Biochemist: The target is a Microcystis protein annotated as containing a putative transposase helix-turn-helix domain, and our sequence may be just one domain of it. The site spans two helical stretches and the loop residues following each.

Target: MEKAYSFRFYPTPEQESLLRRTLGCVRLVYNKALHLRTQAWYERQERVGYAQTSSMLTEWKKQEELNFLNEVSCVPLQQGLRHLQTAFTNFFAGRK

Starting antibody Fv: VH: EVQLVQSGAEVKKPGSSVKVSCKASGGNFRKQEISWVRQAPGQGLEWMGGIYVFFGYINYAQKFQGRVTITADESTSTAYMELSSLRSEDTAVYYCARIDAKKKPPELSWGQGTLVTVSS VL: NFMLTQPHSVSESPGKTVTISCTRSSGSIGDDPVYWYQQRPGSAPTTVIYRDDKRASGVPDRFSGSIDSSSNSASLTISGLKTEDEADYYCQSPDNISMSRVFGGGTKLTVL

Here is the predicted structure of the unmutated complex.
């Protein structure tokens, strides 16, 4: 008879708070970049790329309304932009 | 040529929901942006929201935020708009449309409209 | 959050030229593309102009769109007016701040 183990992540209150803020920031950055890239393509036939959105993230962090983005690690924010780049690469290539 | 065919007219009671379908034929559905626009009797066109199908990216007009849900089903090439908590002021013709002209040649089209009547 | 203002109605005789204006309340009209739709009574709208000045497929050359930065407006011009041009006309432009699409109030064109 084999035992099966389920592993659950049980963050401390501080870890849970940081995770929630980080996920919220990733979602915001991803959606903001997605909006910019889709508008550029659909309205103007322009291909905005990862390097441009990564540069825009740096500028967003300087804005008063968005400076909370500095409260979380940059790594997951940049990974969100890389995932978005993959989506656009697939879109232009006609891949699923 | 892209055609948009909508579901039939509906009569609804206040407080209920309605879900209108919009089946696209022709073109590449995944690459389309589908907007939803309504028109109350004797009134102008009012944008409700839209979806960029491939990205699953949805925008809602602020007026309808929280009451409208827009979705798409790629397997049937069908977009949907659901409006909840209906009131008599929601009586209107509801259109789906491709109003962005990104493809060459442009595939601009409007559905035939779906009359939704909300009455007690 | 801008508005697009159109005259409520315009009229002109067959064979003449009419211009329907679409004035943007804030921000520059030239920053976002302008679309024009024709809606005949009892029918769904159809697109006549996209991206400021481009005619949709099947739209006669007598329909034209333009942008005037000095008045912060777009215009739809119909020359050689025909009775079948009698319809409601709407302008529309995206609002990239609110991530929405703004329609003008519409203009009823009467061909006398």
């Amino acid at each position: 008879m084999e035992k099966a183990y389920s592993f659950r992540f049980y963050p401390t209150p501080e870890q849970e708070s940081l995770l929630r803020r980080t996920l919220g920031c990733v979602r915001l950055v991803y959606n903001k970049a997605l909006h910019l890239r889709t508008q550029a393509w659909y309205e103007r036939q322009e291909r905005v790329g990862y390097a441009q959105t990564s540069s825009m993230l740096t500028e967003w962090k300087k804005q008063e309304e968005l400076n909370f983005l500095n409260e979380v690690s940059c790594v997951p924010l940049q990974q969100g932009l890389r995932h978005l780049q993959t989506a656009f690469t697939n879109f232009f290539a006609g891949r699923k | 040529e892209v055609q948009l065919v909508q579901s039939g007219a509906e009569v609804k009671k206040p407080g209920s929901s309605v879900k209108v379908s919009c089946k696209a034929s022709g073109g590449n559905f995944r690459k389309q942006e589908i907007s939803w626009v309504r028109q109350a009797p004797g009134q102008g066109l009012e944008w409700m929201g839209g979806i960029y199908v491939f990205f699953g990216y949805i925008n809602y007009a602020q007026k309808f935020q929280g009451r409208v849900t827009i979705t798409a089903d790629e397997s049937t090439s069908t977009a949907y708009m659901e409006l909840s908590s209906l009131r008599s002021e929601d009586t209107a013709v509801y259109y789906c449309a491709r109003i962005d002209a990104k493809k060459k040649p442009p595939e601009l089209s409007w559905g035939q409209g779906t009359l939704v009547t909300v009455s007690s | 959050n801008f508005m697009l203002t159109q005259p409520h109605s315009v009229s002109e005789s067959p064979g003449k030229t009419v211009t329907i204006s679409c004035t943007r309340s804030s921000g520059s009209i030239g920053d976002d593309p302008v679309y024009w739709y024709q809606q005949r009574p009892g029918s769904a709208p159809t697109t006549v102009i996209y991206r400021d000045d481009k005619r949709a497929s099947g739209v006669p050359d007598r329909f034209s769109g333009s942008i005037d930065s000095s008045s912060n407006s777009a215009s739809l011009t119909i020359s050689g007016l025909k009775t079948e041009d009698e319809a409601d006309y709407y302008c529309q432009s995206p609002d990239n701040i609110s991530m929405s699409r703004v329609f003008g109030g519409g203009t009823k064109l009467t061909v006398l």

How does the antibody sit on it?

Structural biologist: All structures and outcomes here are computed predictions rather than measurements. Binder residues carry HC or LC, for heavy or light chain, and are numbered sequentially along each. Aromatic side chains of CDR-H2 cover a patch around target L34, T38, Y42 and F91, while the light chain meets target H35, Q39 and E43.

Biochemist: What does HC K31F/F55E do?

Structural biologist: It is predicted to be damaging. In the parent sequence, HC K31 hydrogen-bonds with target Y42 and F91, and HC F55 nestles among target L34, T38, A87, F88 and F91. The variant cannot be placed reliably. A carboxylate in that greasy patch is probably costly, though either replacement could be responsible.

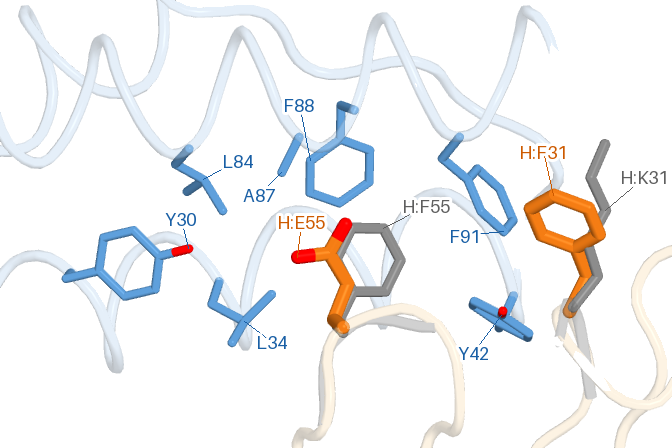
HC K31F/F55E laid onto the parent pose near target L34, Y42, F88 and F91, with old side chains gray, new ones orange and target residues blue. Each close-up shows one of several predicted models, with close polar atoms joined by dashes; a bond that most other predictions lack is treated as absent in the text.

Biochemist: And LC M99T/R101H?

Structural biologist: Predicted binding is reduced. LC M99 rests against target H35, and LC R101 forms a salt bridge with target E43. Shorter side chains may fail to reach these partners, but there is no trustworthy pose to confirm that.

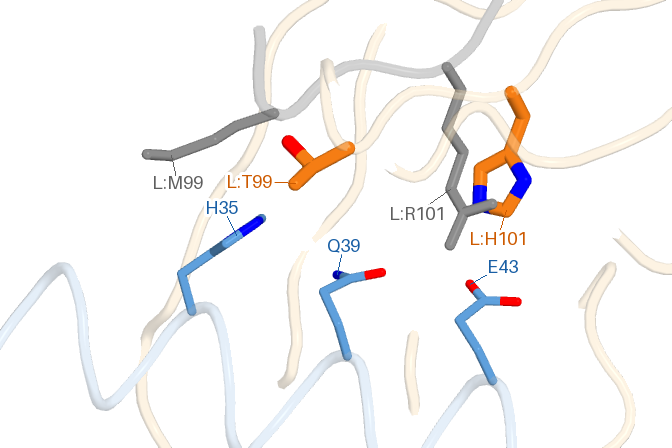
LC M99T/R101H with target H35, Q39 and E43.

Biochemist: What about HC F54L alone?

Structural biologist: That is predicted to be harmful. The HC F54 ring lies against target N90 and F91. The leucine variant's binding mode is uncertain, but the outcome suggests that hydrophobicity alone cannot substitute for a broad, flat ring.

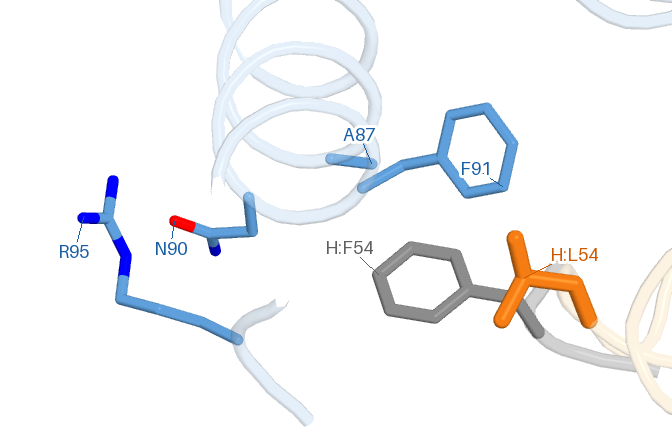
HC F54L beside target A87, N90, F91 and R95.

Biochemist: How does HC E33L with LC R101E fare?

Structural biologist: Predicted binding is greatly improved, and this becomes the parent sequence. HC L33 contacts target Y42 as the glutamate did, plausibly offering that ring a more suitable nonpolar neighbor. LC E101 gives up the salt bridge and puts a negative charge near target E43, which looks unfavorable. Elsewhere, the backbones of HC A101 and HC K103 gain hydrogen bonds to target Q45, and LC R51 settles against target E43. Neither replacement can be credited separately.

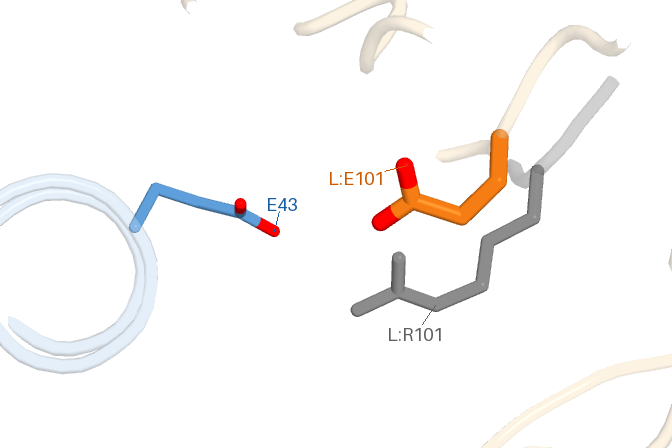
LC R101E next to target E43.

Biochemist: From there, what happens with LC R51Y/E101N?

Structural biologist: The pair is predicted to be severely damaging. LC R51 lies along target E43 and R44, hydrogen-bonding to the R44 backbone and Q45. Tyrosine still touches target E43 but bonds to the Y42 and E43 backbones instead. LC N101 removes the like charge without making a lasting contact. The CDR-H3 backbone bonds to target Q45 vanish, as does the LC Y35 bond to target E43, so disruption of this polar network may outweigh any electrostatic relief.

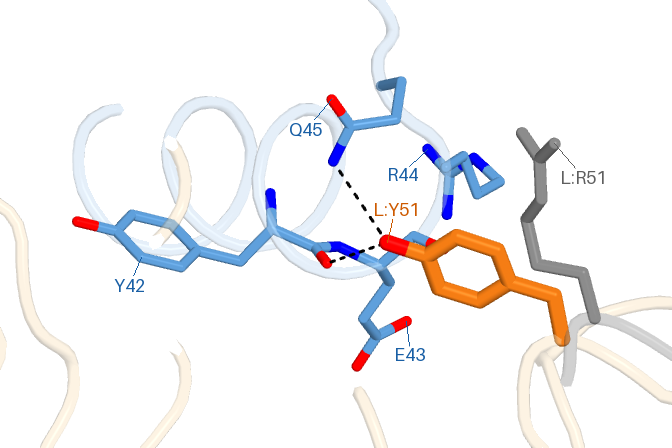
LC R51Y with target Y42, E43, R44 and Q45.

Biochemist: What about HC L108M?

Structural biologist: It is predicted to be helpful and is carried forward. Neither side chain at this CDR-H3 position touches the target consistently, and LC Y35 loses its packing against target E43. The contacts do not explain the gain.

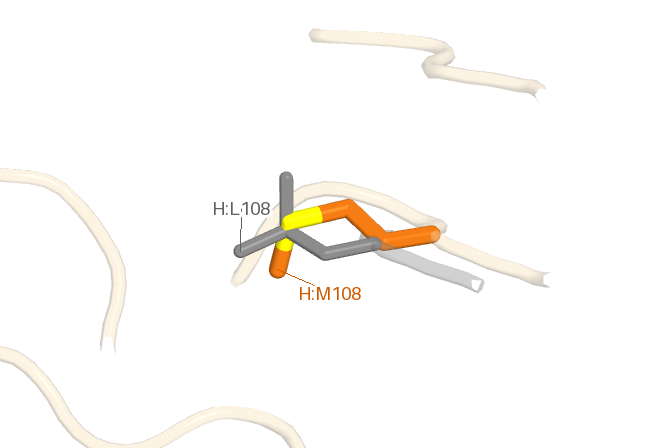
HC L108M, with no target residue near enough to draw.

Biochemist: And LC P94T/N96D?

Structural biologist: Predicted binding is reduced. In the parent sequence, LC P94 sits against target E43, whereas threonine only grazes target Q39 and E43. LC position 96 makes marginal contact either way. Losing proline's rigidity or adding an acid near target E43 might be the cost, despite a new contact between LC P33 and target R44.

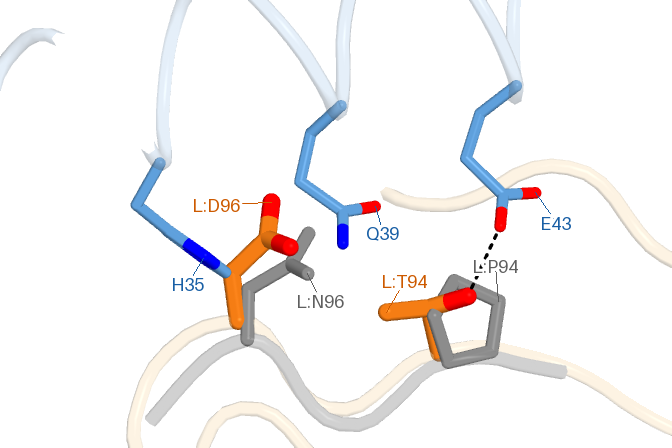
LC P94T/N96D near target H35, Q39 and E43.

Biochemist: What comes of HC A101P with LC E101R?

Structural biologist: This variant is predicted to be advantageous and becomes the parent sequence. HC P101 keeps alanine's contacts with target W41 and Y42 and its backbone bond to Q45, and adds packing against Q45, which HC P106 relinquishes. LC R101 restores the salt bridge with target E43 in place of a like charge. A stiffer loop and complementary charges could both contribute.

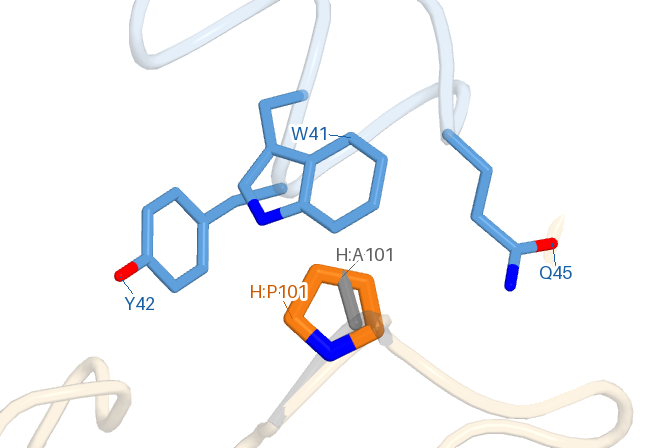
HC A101P with target W41, Y42 and Q45.

Biochemist: How about HC F54I with LC Y50R?

Structural biologist: Predicted binding is sharply reduced. HC F54 spans target N90, F91 and K96, while isoleucine reaches only F91. In the framework, LC Y50 brushes target Q45, and arginine finds no stable partner. The HC R30 bond to the target R95 backbone also goes. Losing the ring probably matters, although the LC replacement may add to the damage.

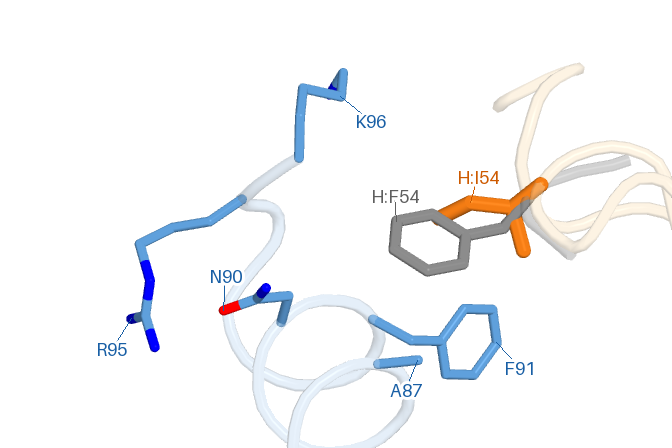
HC F54I beside target N90, F91, R95 and K96.

Biochemist: What does HC R30D do?

Structural biologist: It is predicted to be tolerated, with no clear change, so the parent sequence stays. HC R30 bonds to the target R95 backbone and leans on K96, whereas aspartate merely skims target F91. Those contacts at the end of the target chain appear dispensable.

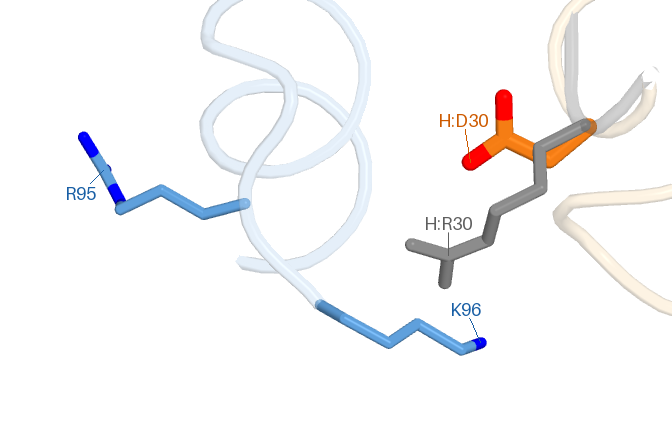
HC R30D with target R95 and K96.

Biochemist: And LC Y35I?

Structural biologist: Predicted binding is essentially unchanged, and the replacement is not kept. LC Y35 packs and hydrogen-bonds with target E43, which isoleucine hardly reaches. The CDR-H3 backbone bonds to target Q45 disappear too, but new bonds may compensate, from HC K31 to the target F92 backbone and from LC R51 to the target R44 backbone.

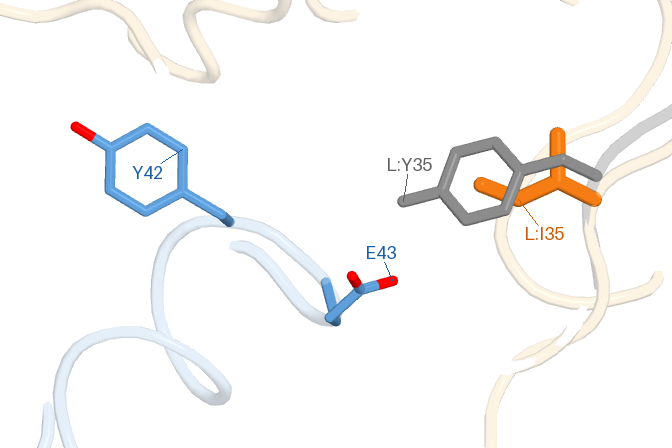
LC Y35I near target Y42 and E43.

Biochemist: How does HC Y52M compare?

Structural biologist: It is predicted to be harmful. Methionine preserves the contacts with target T38 and Y42 but lacks tyrosine's hydrogen bond to Q39. The hydroxyl, the rigid ring or both seem to matter.

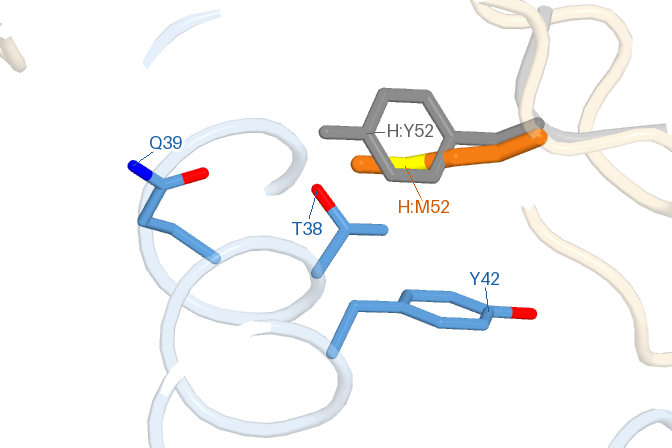
HC Y52M with target T38, Q39 and Y42.

Biochemist: What about HC F54V?

Structural biologist: Predicted binding is reduced. Valine retains target F91 but loses N90 and K96, and HC K31 no longer bonds to the target F91 backbone. As with leucine and isoleucine, a smaller aliphatic group apparently covers this surface less well.

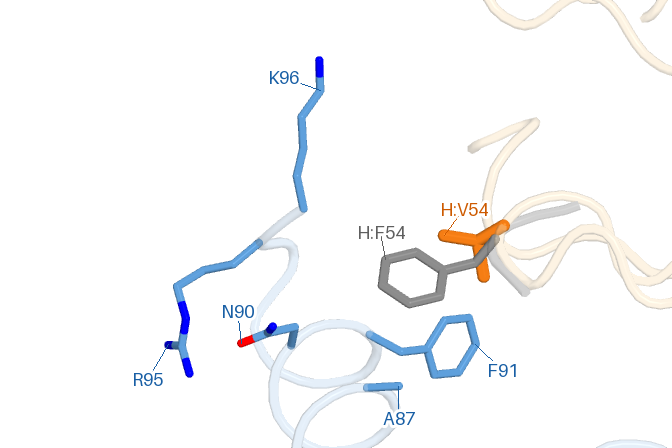
HC F54V beside target N90, F91, R95 and K96.

Biochemist: And HC P101L?

Structural biologist: That replacement is predicted to be damaging. Leucine still touches target W41, Y42 and Q45, but the backbone bonds from HC positions 101 and 103 to target Q45 are lost, along with the HC K104 contact there. Proline may therefore contribute by shaping the loop, which extra bulk would not replace.

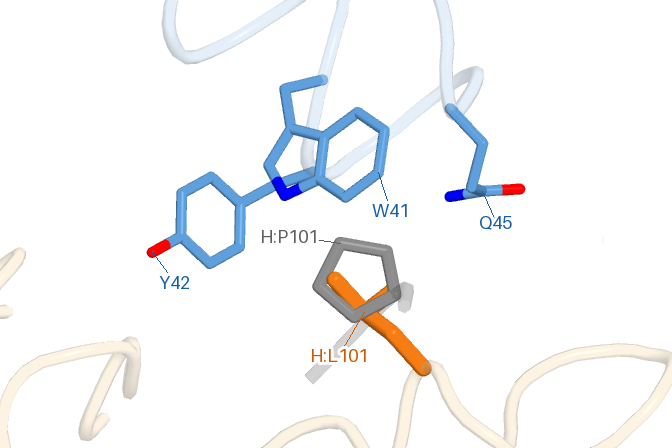
HC P101L with target W41, Y42 and Q45.

Biochemist: What happens with HC F55Y plus LC P94G?

Structural biologist: Together they are predicted to be very harmful. HC Y55 keeps phenylalanine's neighbors, target L34, T38, A87, F88 and F91, but brings a hydroxyl into largely nonpolar surroundings. LC G94 loses proline's contact with target E43 and may loosen CDR-L3. Either effect could account for the drop.

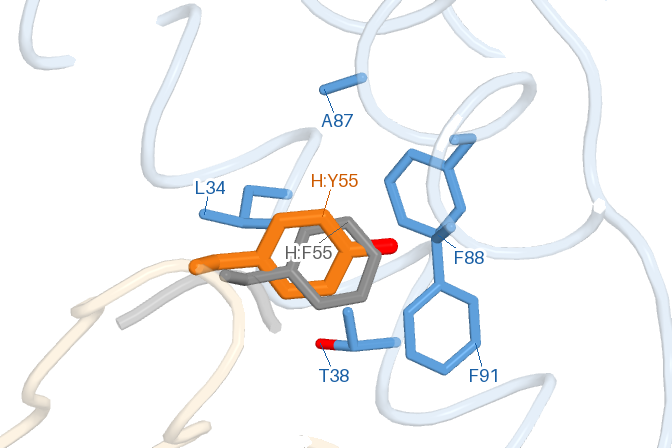
HC F55Y among target L34, T38, A87, F88 and F91.

Biochemist: How does HC Y52F/Y57L fare?

Structural biologist: Predicted binding is greatly reduced. HC F52 still meets target T38 and Y42, and HC L57 still meets target L34 and H35, but the tyrosines' hydrogen bonds to target Q39 and H35 are gone. The CDR-H3 backbone bonds to target Q45 also disappear. Packing alone seems insufficient here, though the replacements' shares cannot be separated.

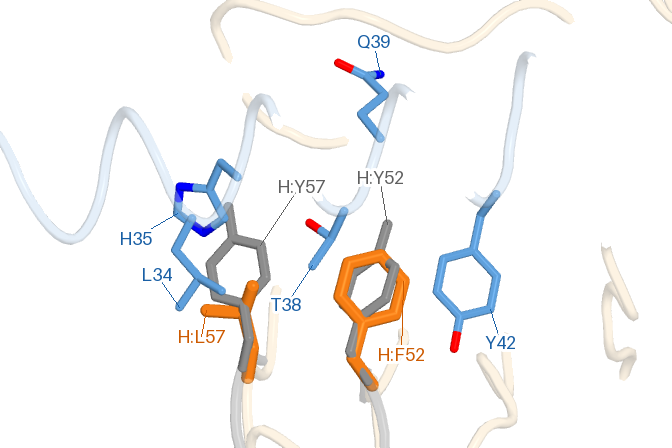
HC Y52F/Y57L with target L34, H35, T38, Q39 and Y42.

Biochemist: And LC M99E?

Structural biologist: It is predicted to be harmless, without a clear gain, so the parent sequence is retained. Glutamate lies against target H35 as methionine does, and the LC N96 backbone gains a bond to that histidine. This position apparently need not be hydrophobic.

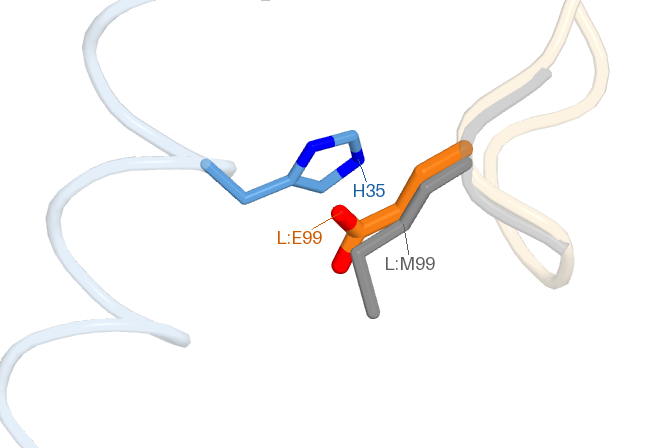
LC M99E next to target H35.

Biochemist: Which sequence comes out best overall?

Structural biologist: The one carrying HC E33L/A101P/L108M, with LC position 101 back at its starting arginine. Its predicted binding is greatly improved over the start, and its interface is modelled with confidence.

Its sequence: VH: EVQLVQSGAEVKKPGSSVKVSCKASGGNFRKQLISWVRQAPGQGLEWMGGIYVFFGYINYAQKFQGRVTITADESTSTAYMELSSLRSEDTAVYYCARIDPKKKPPEMSWGQGTLVTVSS VL: NFMLTQPHSVSESPGKTVTISCTRSSGSIGDDPVYWYQQRPGSAPTTVIYRDDKRASGVPDRFSGSIDSSSNSASLTISGLKTEDEADYYCQSPDNISMSRVFGGGTKLTVL

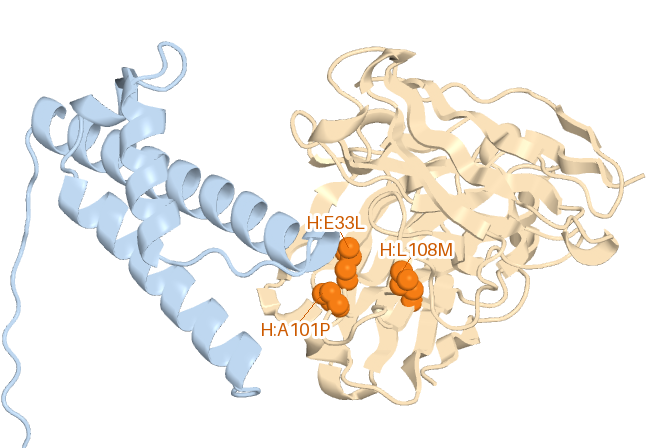
The whole final complex, with the target pale blue, the binder pale orange and side chains differing from the start as orange spheres.

Biochemist: So what does this target want from a binder?

Structural biologist: The predictions favor an aromatic CDR-H2. That means phenylalanine at HC 54 against target N90, F91 and K96, phenylalanine at HC 55 in the hydrophobic patch, and tyrosines at HC 52 and HC 57 that both pack and hydrogen-bond, reaching target Q39 and H35 respectively.

Around target Y42 and Q45, they favor leucine at HC 33 and proline at HC 101. Around target E43, they favor arginines at LC 51 and LC 101 and proline at LC 94. Several of these preferences rest only on paired replacements; those at HC 52, HC 54 and HC 101 have support from single ones, as does the unexplained preference for methionine at HC 108.

HC 30, LC 35 and LC 99 each appear to have room for different chemistry. The predictions argue against small aliphatic residues at HC 54, polar groups at HC 55, removing the CDR-H2 tyrosines' hydrogen bonds, and replacing the prolines at HC 101 and LC 94.